The starting design is an antibody Fv that sits across helices and neighbouring strands of a YCII-related domain-containing protein from Actinomycetes. The binding verdicts here come from computed structures and their predicted interface quality, and no experiment supports them.

Target sequence: MRYMILISTDADAAKQWDEDPTVFDDAHRRLSIELQRTGELVDGNELDPDDATVIGTHRGQVLSMRGPFTEGVEVVGGYYVVDVAAQERAVEIAGMLAETRFSPVEIRRLMH

Starting design: VH: QVQLVQSGAEVKKPGASVKVSCKASGYTYTRRPMHWVRQAPGQGLEWMGEIYLKAGITNYNEKFKSRVTMTRDTSTSTVYMELSSLRSEDTAVYYCARSNSHFALALWGQGTTVTVSS VL: DIQMTQSPSSLSASVGDRVTITCRASQGIYNFLAWYQQKPGKAPKLLIYSISKLQTGVPSRFSGSGSGTDFTFTISSLQPEDIATYYCQQPVSYPLTFGQGTKLEIK

Folding the sequences together gives this model.
Amino acid sequence: MRYMILISTDADAAKQWDEDPTVFDDAHRRLSIELQRTGELVDGNELDPDDATVIGTHRGQVLSMRGPFTEGVEVVGGYYVVDVAAQERAVEIAGMLAETRFSPVEIRRLMH
Amino acid sequence: QVQLVQSGAEVKKPGASVKVSCKASGYTYTRRPMHWVRQAPGQGLEWMGEIYLKAGITNYNEKFKSRVTMTRDTSTSTVYMELSSLRSEDTAVYYCARSNSHFALALWGQGTTVTVSS
Amino acid sequence: DIQMTQSPSSLSASVGDRVTITCRASQGIYNFLAWYQQKPGKAPKLLIYSISKLQTGVPSRFSGSGSGTDFTFTISSLQPEDIATYYCQQPVSYPLTFGQGTKLEIK
Repeated sequence: MRYMILISTDADAAKQWDEDPTVFDDAHRRLSIELQRTGELVDGNELDPDDATVIGTHRGQVLSMRGPFTEGVEVVGGYYVVDVAAQERAVEIAGMLAETRFSPVEIRRLMH
Repeated sequence: QVQLVQSGAEVKKPGASVKVSCKASGYTYTRRPMHWVRQAPGQGLEWMGEIYLKAGITNYNEKFKSRVTMTRDTSTSTVYMELSSLRSEDTAVYYCARSNSHFALALWGQGTTVTVSS
Repeated sequence: DIQMTQSPSSLSASVGDRVTITCRASQGIYNFLAWYQQKPGKAPKLLIYSISKLQTGVPSRFSGSGSGTDFTFTISSLQPEDIATYYCQQPVSYPLTFGQGTKLEIK
């Protein structure tokens, strides 16, 4: 089964990263090593939290604007796609991220 | 688009120090560290170390650790590499480069030639 | 330190040829393998990261493969603009290390 792991950040999490970025890099490195050992890694990337464009419609017209979709303080900053035997494994994988100590990490199953 | 622009060429005598700058211009947000890589004439690439722009945390190649200092100025998005006690074998092109989220060096400065001669 | 060994040190090929360069790590580096192109007088340019992922803007004639300690870089159909030195690199273990380079020339 494939799951997307969405990694959010906010001002507090960004501050923690700025103070000790090696903790986050080390966790991502260790996670990549583990997922390669098990063959569970499908994809992953860092996303630019400041370079977002939102496309929508208003009164039948397509509109676009810069910025994240949500007006809240949380922004998606990265993701993984994993191929695992069950959801419990995807939760375990998300728990290996340093980000989960500071901001939400969301797990969604890919339907296809 | 992001560019890394380095300071100009330097000529130094043995025993001197050199300080090379690398300024990120354009859109510059990143959590990724800036690396320094050198290349002696006719030689391959040699990693010297890295610095995180905002935190100022550094990791040096042990070969250079006693002679290299990396610093930054967050207000100008600039990093610096200083190499002291220069020797003739320090003659090289010095590159700054920024890693991507897969740790590969995706963005490179134009290089700074440092010549150490007596 | 992880030593990266490229083969061959130099090669010469004709336009349209398939070109293969190998890289061996002295110990396992998982998928942390990158390939760079450096043209004379220019900075290196990232072509491939994570063994086989093409950097944005890199032509599809470039590819990478391998696992563990043994990696291969391929140009499917050599073009005149591919004259360069090619480097492999591991970014997983400090100090980060590069292969010694492979100089590619056109016949």

Numbering runs sequentially along each chain, without an antibody numbering scheme. Binder residues are marked VH or VL, and their contact partners belong to the target.

VH CDR-H2 covers the target's helical stretch from Trp17 to Asp25, while CDR-H1 reaches Trp17 and the loop residues Asp48 and Asp50. CDR-H3 lies along the strand from Gly44 to Glu46 and against Arg29. VL CDR-L1 rests on Ile33 and Gln36, and CDR-L2 pairs with Asp43.

## Mutant 1: VH p.Arg32His + VL p.Lys53Arg

VH Arg32 starts in a salt bridge with Asp25, and VL Lys53 in one with Asp43. Predicted binding is improved, and this mutant becomes the working design. VH His32 hydrogen bonds to Glu46 instead, while VH Ser101 loses its hydrogen bonds to the strand. VL Arg53 keeps the salt bridge and also reaches the Gly44 backbone, as its broader charged group allows. Either change could be responsible.

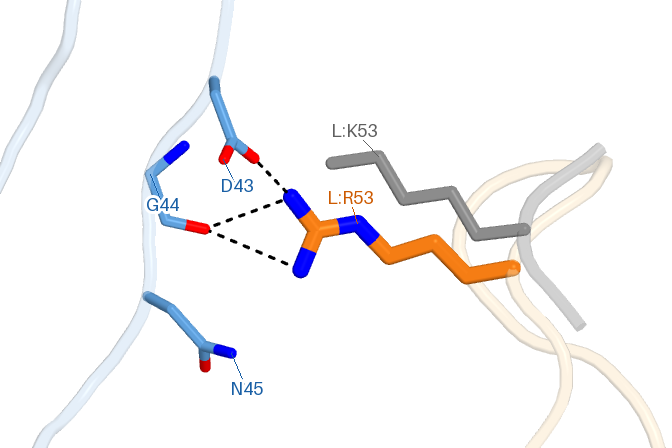
VL p.Lys53Arg beside target Asp43, Gly44 and Asn45, with the old side chain gray, the new one orange and target residues blue. These views use one predicted model apiece and draw its polar contacts as dashes; only those that persist from model to model count as bonds in the text.

## Mutant 2: VL p.Phe32His

VL Phe32 packs against Ile33. With histidine there, predicted affinity falls sharply, and no reliable pose emerges. A smaller, polar ring probably makes a poor partner for this hydrophobic spot on the helix.

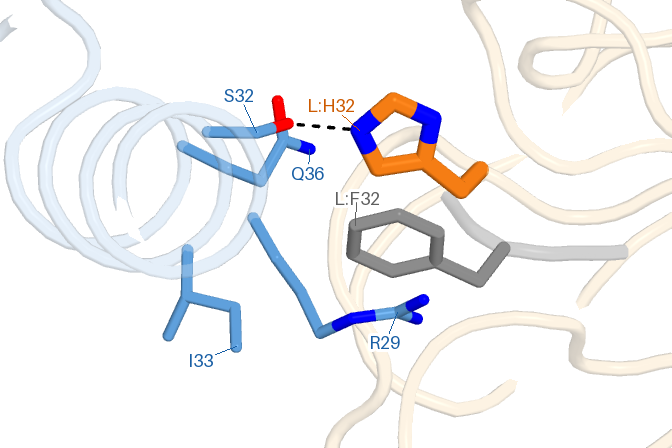
VL p.Phe32His near target Arg29, Ser32, Ile33 and Gln36.

## Mutant 3: VH p.Arg31Ile + VH p.Phe103Leu

VH Arg31 lies against Trp17 and forms salt bridges with Glu46 and Glu99, while VH Phe103 rests on Asp25 and Arg29. The predicted effect is strongly negative. The complex cannot be modelled with confidence, and the lost charge, the lost ring or both could be to blame.

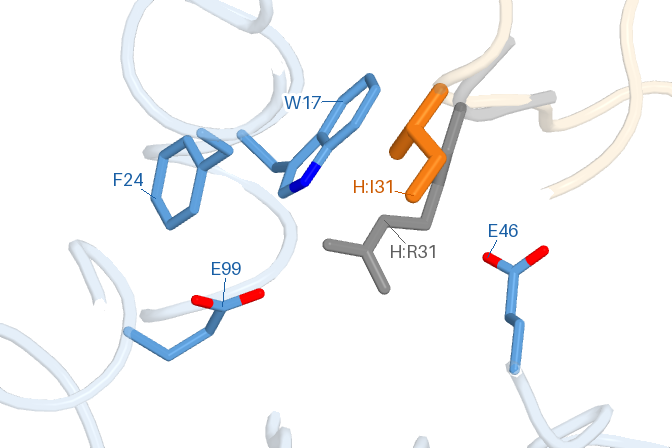
VH p.Arg31Ile, overlaid on the working design's pose, near target Trp17, Glu46 and Glu99.

## Mutant 4: VH p.Phe103Asn + VL p.Val92Asp

VH Phe103 contacts Asp25 and Arg29, and VL Val92 only grazes Arg29 and Ile33. This pair underperforms badly in silico, leaving the placement uncertain. Both changes put polar groups where nonpolar ones meet the helix, which may weaken packing.

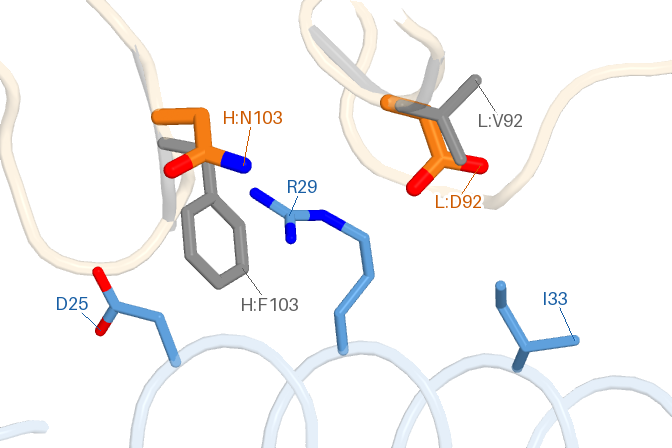
VH p.Phe103Asn + VL p.Val92Asp, overlaid on the working design's pose, near target Asp25, Arg29 and Ile33.

## Mutant 5: VH p.Tyr52Trp + VH p.Ser99Arg

VH Tyr52 covers Pro21, Thr22 and Asp25, hydrogen bonding to the last, while VH Ser99 has no lasting contact. The mutant is predicted to bind better, and both changes are carried forward. VH Trp52 covers the same residues without the hydrogen bond. VH Arg99 gives Asp25 a salt bridge again, plausibly outweighing its closeness to the like-charged Arg29. Elsewhere, VH Arg31 lets go of Glu99 and gains a backbone hydrogen bond with Trp17.

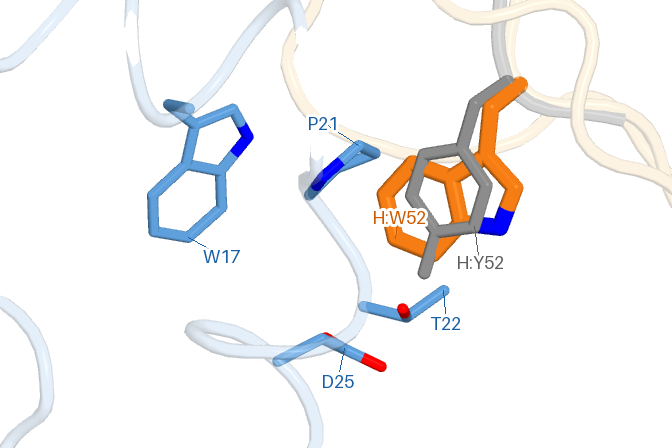
VH p.Tyr52Trp beside target Trp17, Pro21, Thr22 and Asp25.

## Mutant 6: VH p.Tyr27Leu + VH p.Arg31Thr

VH Tyr27 packs and hydrogen bonds with Asp48, and VH Arg31 meets Trp17 through packing and a backbone hydrogen bond. Predicted binding is greatly reduced. VH Leu27 makes no stable contact, while VH Thr31 still touches Trp17 and hydrogen bonds to Glu46. CDR-H3 also loses packing on the strand. Removing a hydrogen bond donor and a positive charge may both be costly beside this acidic surface.

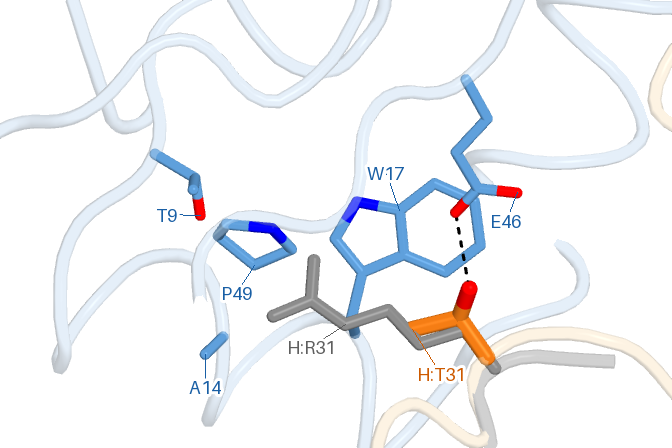
VH p.Arg31Thr among target Thr9, Trp17, Glu46 and Pro49.

## Mutant 7: VH p.Arg31Val

Here VH Arg31, the partner of Trp17, changes alone. The mutant is predicted to bind much worse. VH Val31 keeps both the packing and the backbone hydrogen bond, so the contacts do not explain the drop. A long, positive side chain near the target's acids may matter, which would also fit the isoleucine and threonine mutants.

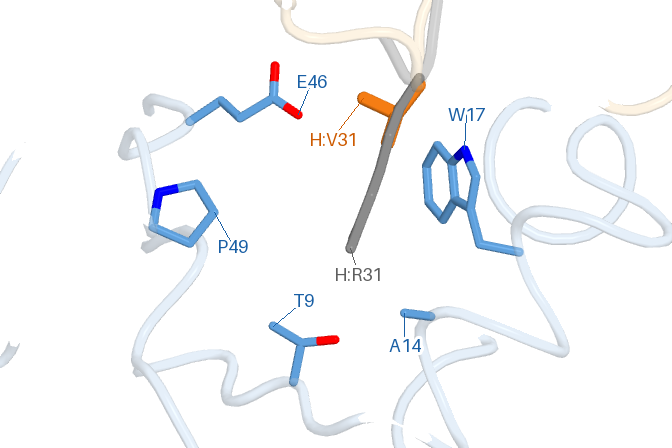
VH p.Arg31Val among target Thr9, Trp17, Glu46 and Pro49.

## Mutant 8: VH p.Tyr29Phe + VL p.Phe32Ser

VH Tyr29 has no consistent partner, whereas VL Phe32 sits on Ile33. Predicted affinity falls steeply, and the pose is unresolved. Serine would leave Ile33 largely uncovered, but this pair cannot separate that from the VH change.

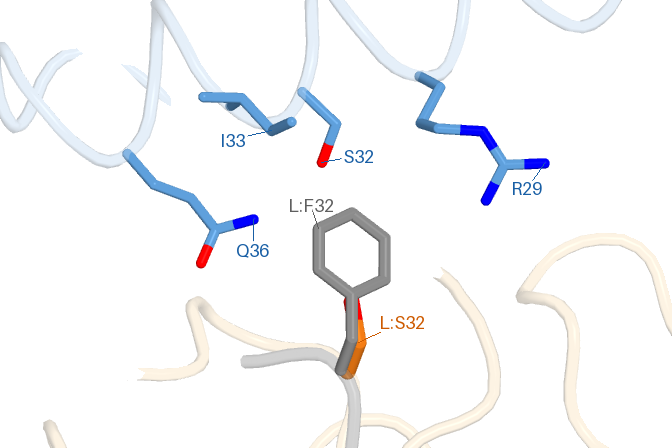
VL p.Phe32Ser, overlaid on the working design's pose, near target Arg29, Ser32, Ile33 and Gln36.

## Mutant 9: VH p.Tyr29Trp + VH p.Lys54Tyr

VH Tyr29 makes no regular contact, while VH Lys54 packs against Asp18 and forms a salt bridge with it. In silico, the mutant underperforms by a wide margin and has no trustworthy pose. Tyrosine cannot supply that salt bridge, though tryptophan may also disturb CDR-H1.

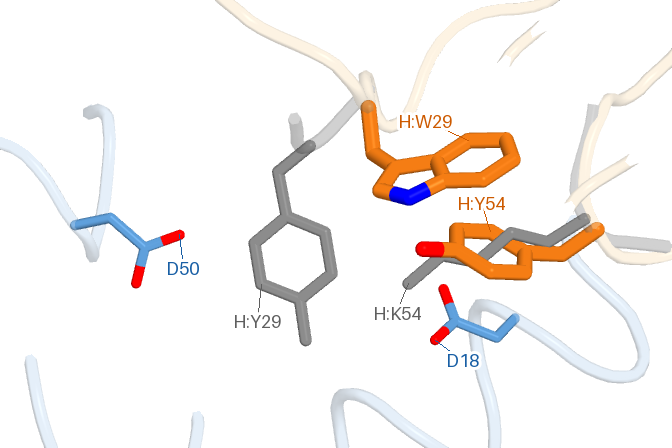
VH p.Lys54Tyr + VH p.Tyr29Trp, overlaid on the working design's pose, near target Asp18 and Asp50.

## Mutant 10: VH p.Tyr29Phe

This change removes only the hydroxyl of VH Tyr29, a residue without a steady hold on the target. The predicted effect is heavily negative, with no dependable pose. The contacts offer no explanation, though the site may prefer a polar group. Since this change suffices alone, mutant 8 says little about serine at VL position 32.

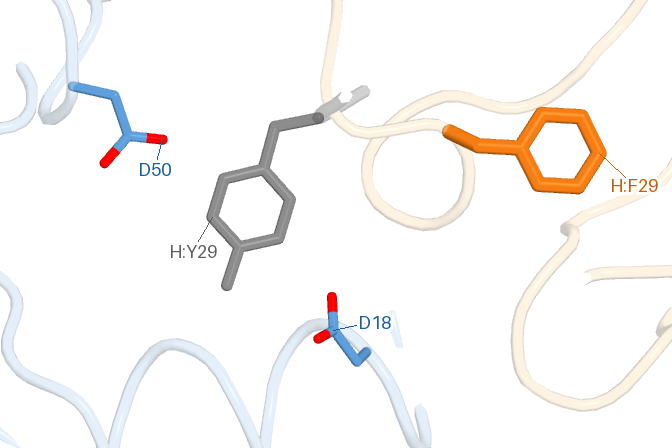
VH p.Tyr29Phe, overlaid on the working design's pose, near target Asp18 and Asp50.

## Mutant 11: VL p.Pro91Ser

VL Pro91, in CDR-L3, makes a backbone hydrogen bond with Arg29. With serine, predicted affinity rises substantially, and the mutant becomes the working design. VL Ser91 keeps that bond, and the gains lie elsewhere: VL Phe32 packs against Arg29, VL Tyr30 reaches Arg37, and VH Tyr27 hydrogen bonds to Asp50. Releasing proline's backbone constraint may let the Fv settle more closely.

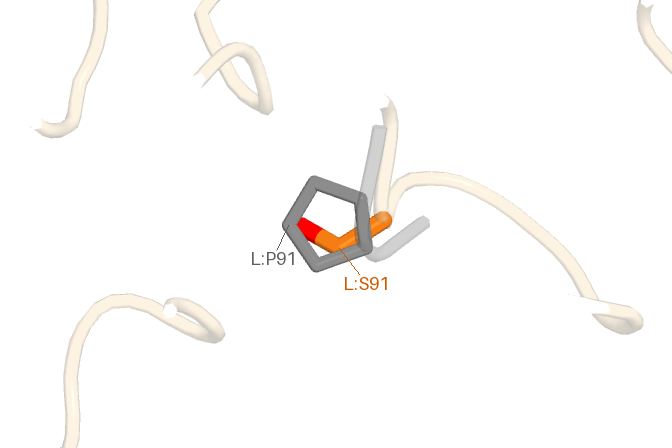
VL p.Pro91Ser, with no target residue close enough to be drawn.

## Mutant 12: VH p.Phe103Met + VL p.Ser91Asp

VH Phe103 packs on Arg29, which VL Ser91 engages through a backbone hydrogen bond. Predicted binding is reduced. Both contacts survive and VL Asp91 adds a salt bridge to Arg29, but VH Tyr27 loses Asp50, VH Tyr29 loses packing on Glu46, and VL Tyr30 leaves Arg37. The new charge pair apparently cannot offset a shifted fit or the missing aromatic ring.

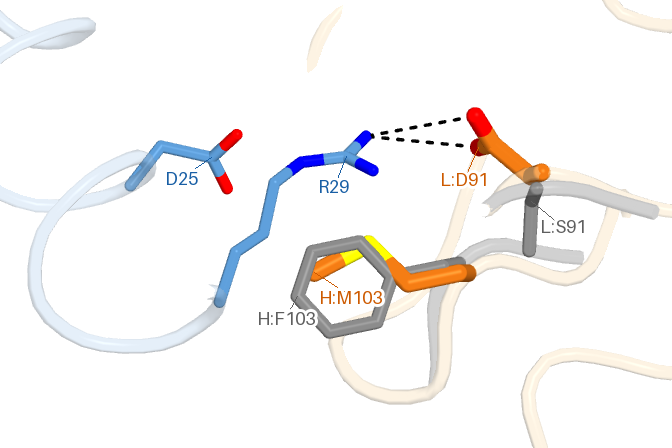
VH p.Phe103Met + VL p.Ser91Asp beside target Asp25 and Arg29.

## Mutant 13: VH p.Tyr27Lys + VH p.Ile57Leu

VH Tyr27 hydrogen bonds to Asp48 and Asp50, and VH Ile57 lies on Pro21 and Thr22. Predicted binding is essentially unchanged, so the working design stays. VH Lys27 forms a salt bridge with Asp50, and VH Leu57 retains only Pro21. The acidic loop seems to accept a charged partner, though a gain and a loss could be cancelling.

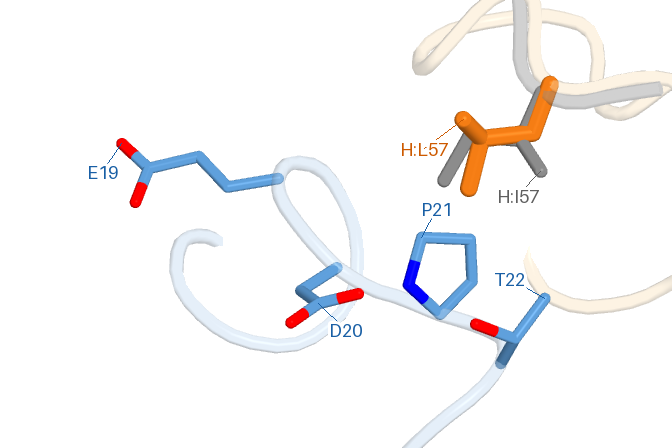
VH p.Ile57Leu beside target Glu19, Asp20, Pro21 and Thr22.

## Mutant 14: VH p.Arg31Lys + VL p.Phe32Leu

VH Arg31 now holds Trp17 and forms a salt bridge with Glu46, while VL Phe32 spans Arg29 and Ile33. These conservative changes underperform in silico. Both new residues keep those contacts, but VL Tyr30 loses Arg37 and VL Asn31 loses its backbone hydrogen bond with Gln36. Shape may therefore matter beyond charge or hydrophobicity, at one site or both.

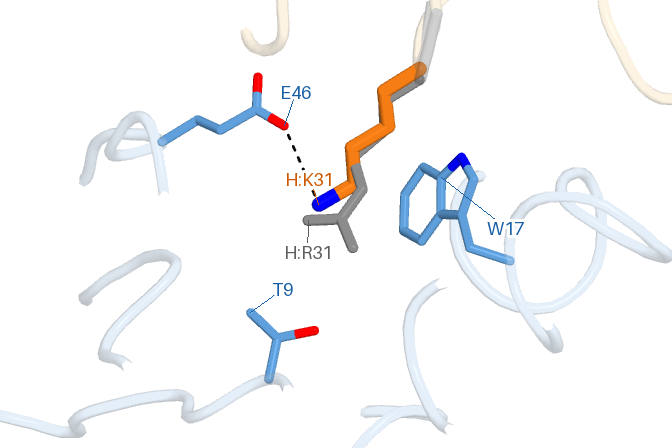
VH p.Arg31Lys beside target Thr9, Trp17 and Glu46.

## Mutant 15: VL p.Arg53Lys + VL p.Gln55His

VL Arg53 pairs with Asp43, and VL Gln55 has no persistent contact. The predicted effect is roughly neutral, and neither change is kept. VL Lys53 only brushes Asp43, while VL His55 remains unengaged. This salt bridge seems to contribute little in the current design.

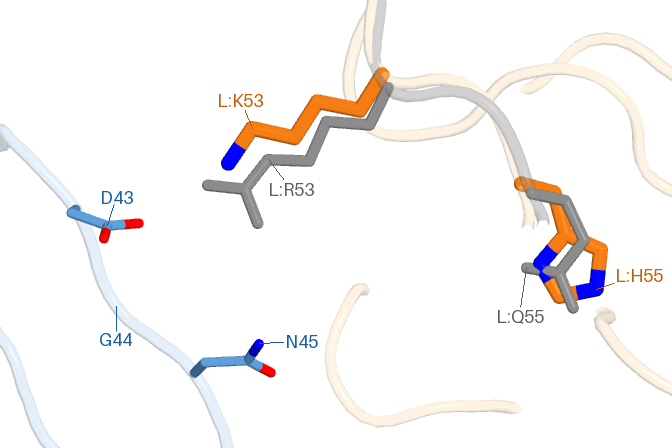
VL p.Arg53Lys + VL p.Gln55His with target Asp43, Gly44 and Asn45.

## Mutant 16: VH p.Tyr29Asn + VH p.Trp52Tyr

VH Tyr29 now hydrogen bonds to Glu46 and packs against it and Pro49, while VH Trp52 covers Pro21, Thr22 and Asp25. Predicted affinity stays about level, and the working design is retained. VH Asn29 scarcely reaches Glu46 and VH Tyr27 loses its hydrogen bonds, but VH Tyr52 restores one to Asp25. Either aromatic seems workable at VH position 52, which hints, without proof, that VH Arg99 drove mutant 5.

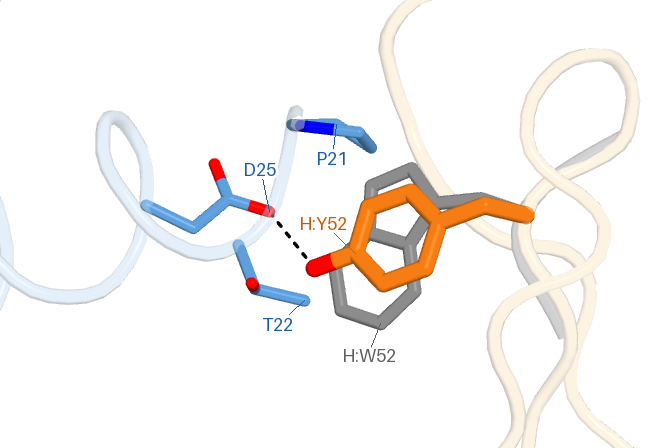
VH p.Trp52Tyr beside target Pro21, Thr22 and Asp25.

## Mutant 17: VH p.Phe103Leu + VL p.Tyr30Ile

VH Phe103 rests on Arg29, and VL Tyr30 stretches across Ile33, Gln36 and Arg37. The pair is predicted to bind far worse. VH Leu103 still touches Arg29, but VL Ile30 falls short of Arg37, and CDR-H1 loses contacts with Glu46 and Asp50. Smaller aliphatic side chains probably cover this helix less well than flat rings.

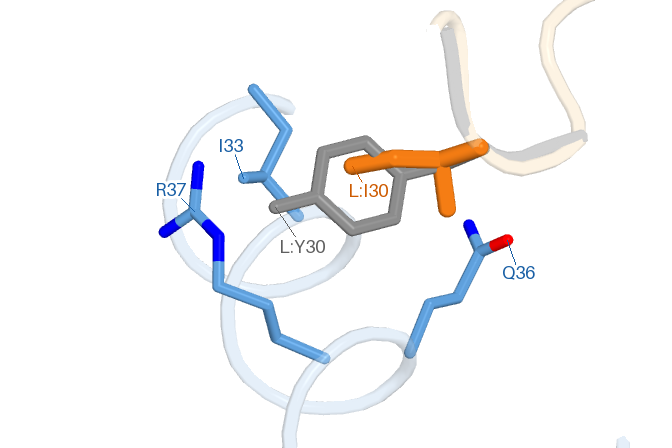
VL p.Tyr30Ile beside target Ile33, Gln36 and Arg37.

## The resulting design

The best design is mutant 11, carrying VH p.Arg32His + VH p.Tyr52Trp + VH p.Ser99Arg + VL p.Lys53Arg + VL p.Pro91Ser. It is predicted to bind far better than the starting design, with a confidently modelled interface.

Final sequence: VH: QVQLVQSGAEVKKPGASVKVSCKASGYTYTRHPMHWVRQAPGQGLEWMGEIWLKAGITNYNEKFKSRVTMTRDTSTSTVYMELSSLRSEDTAVYYCARRNSHFALALWGQGTTVTVSS VL: DIQMTQSPSSLSASVGDRVTITCRASQGIYNFLAWYQQKPGKAPKLLIYSISRLQTGVPSRFSGSGSGTDFTFTISSLQPEDIATYYCQQSVSYPLTFGQGTKLEIK

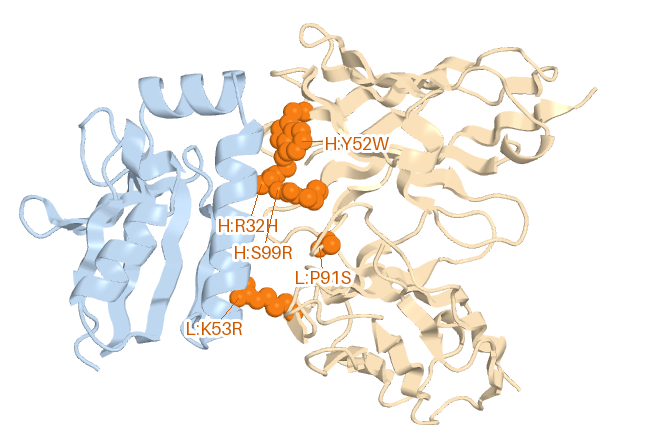
The final complex, with the target pale blue, the binder pale orange and side chains that differ from the start as orange spheres.

## What the target asks of a binder

The predictions favor positive or hydrogen-bonding side chains facing the target's acids. The clearest case is VH Arg31, beside Trp17 and Glu46. VH Arg99 at Asp25, VH Lys54 at Asp18 and VH His32 at Glu46 fit the pattern, though none is tested alone.

Along the helix from Arg29 to Arg37, they favor aromatic rings at VL Phe32, VL Tyr30 and VH Phe103, with only VL Phe32 tested in isolation. Serine in place of proline at VL position 91 gives the largest predicted gain.

There appears to be latitude for tyrosine or lysine at VH 27, tryptophan or tyrosine at VH 52, isoleucine or leucine at VH 57, and arginine or lysine at VL 53. The predictions argue against short, uncharged residues at VH 31, phenylalanine at VH 29, and polar or smaller replacements for the rings on the helix.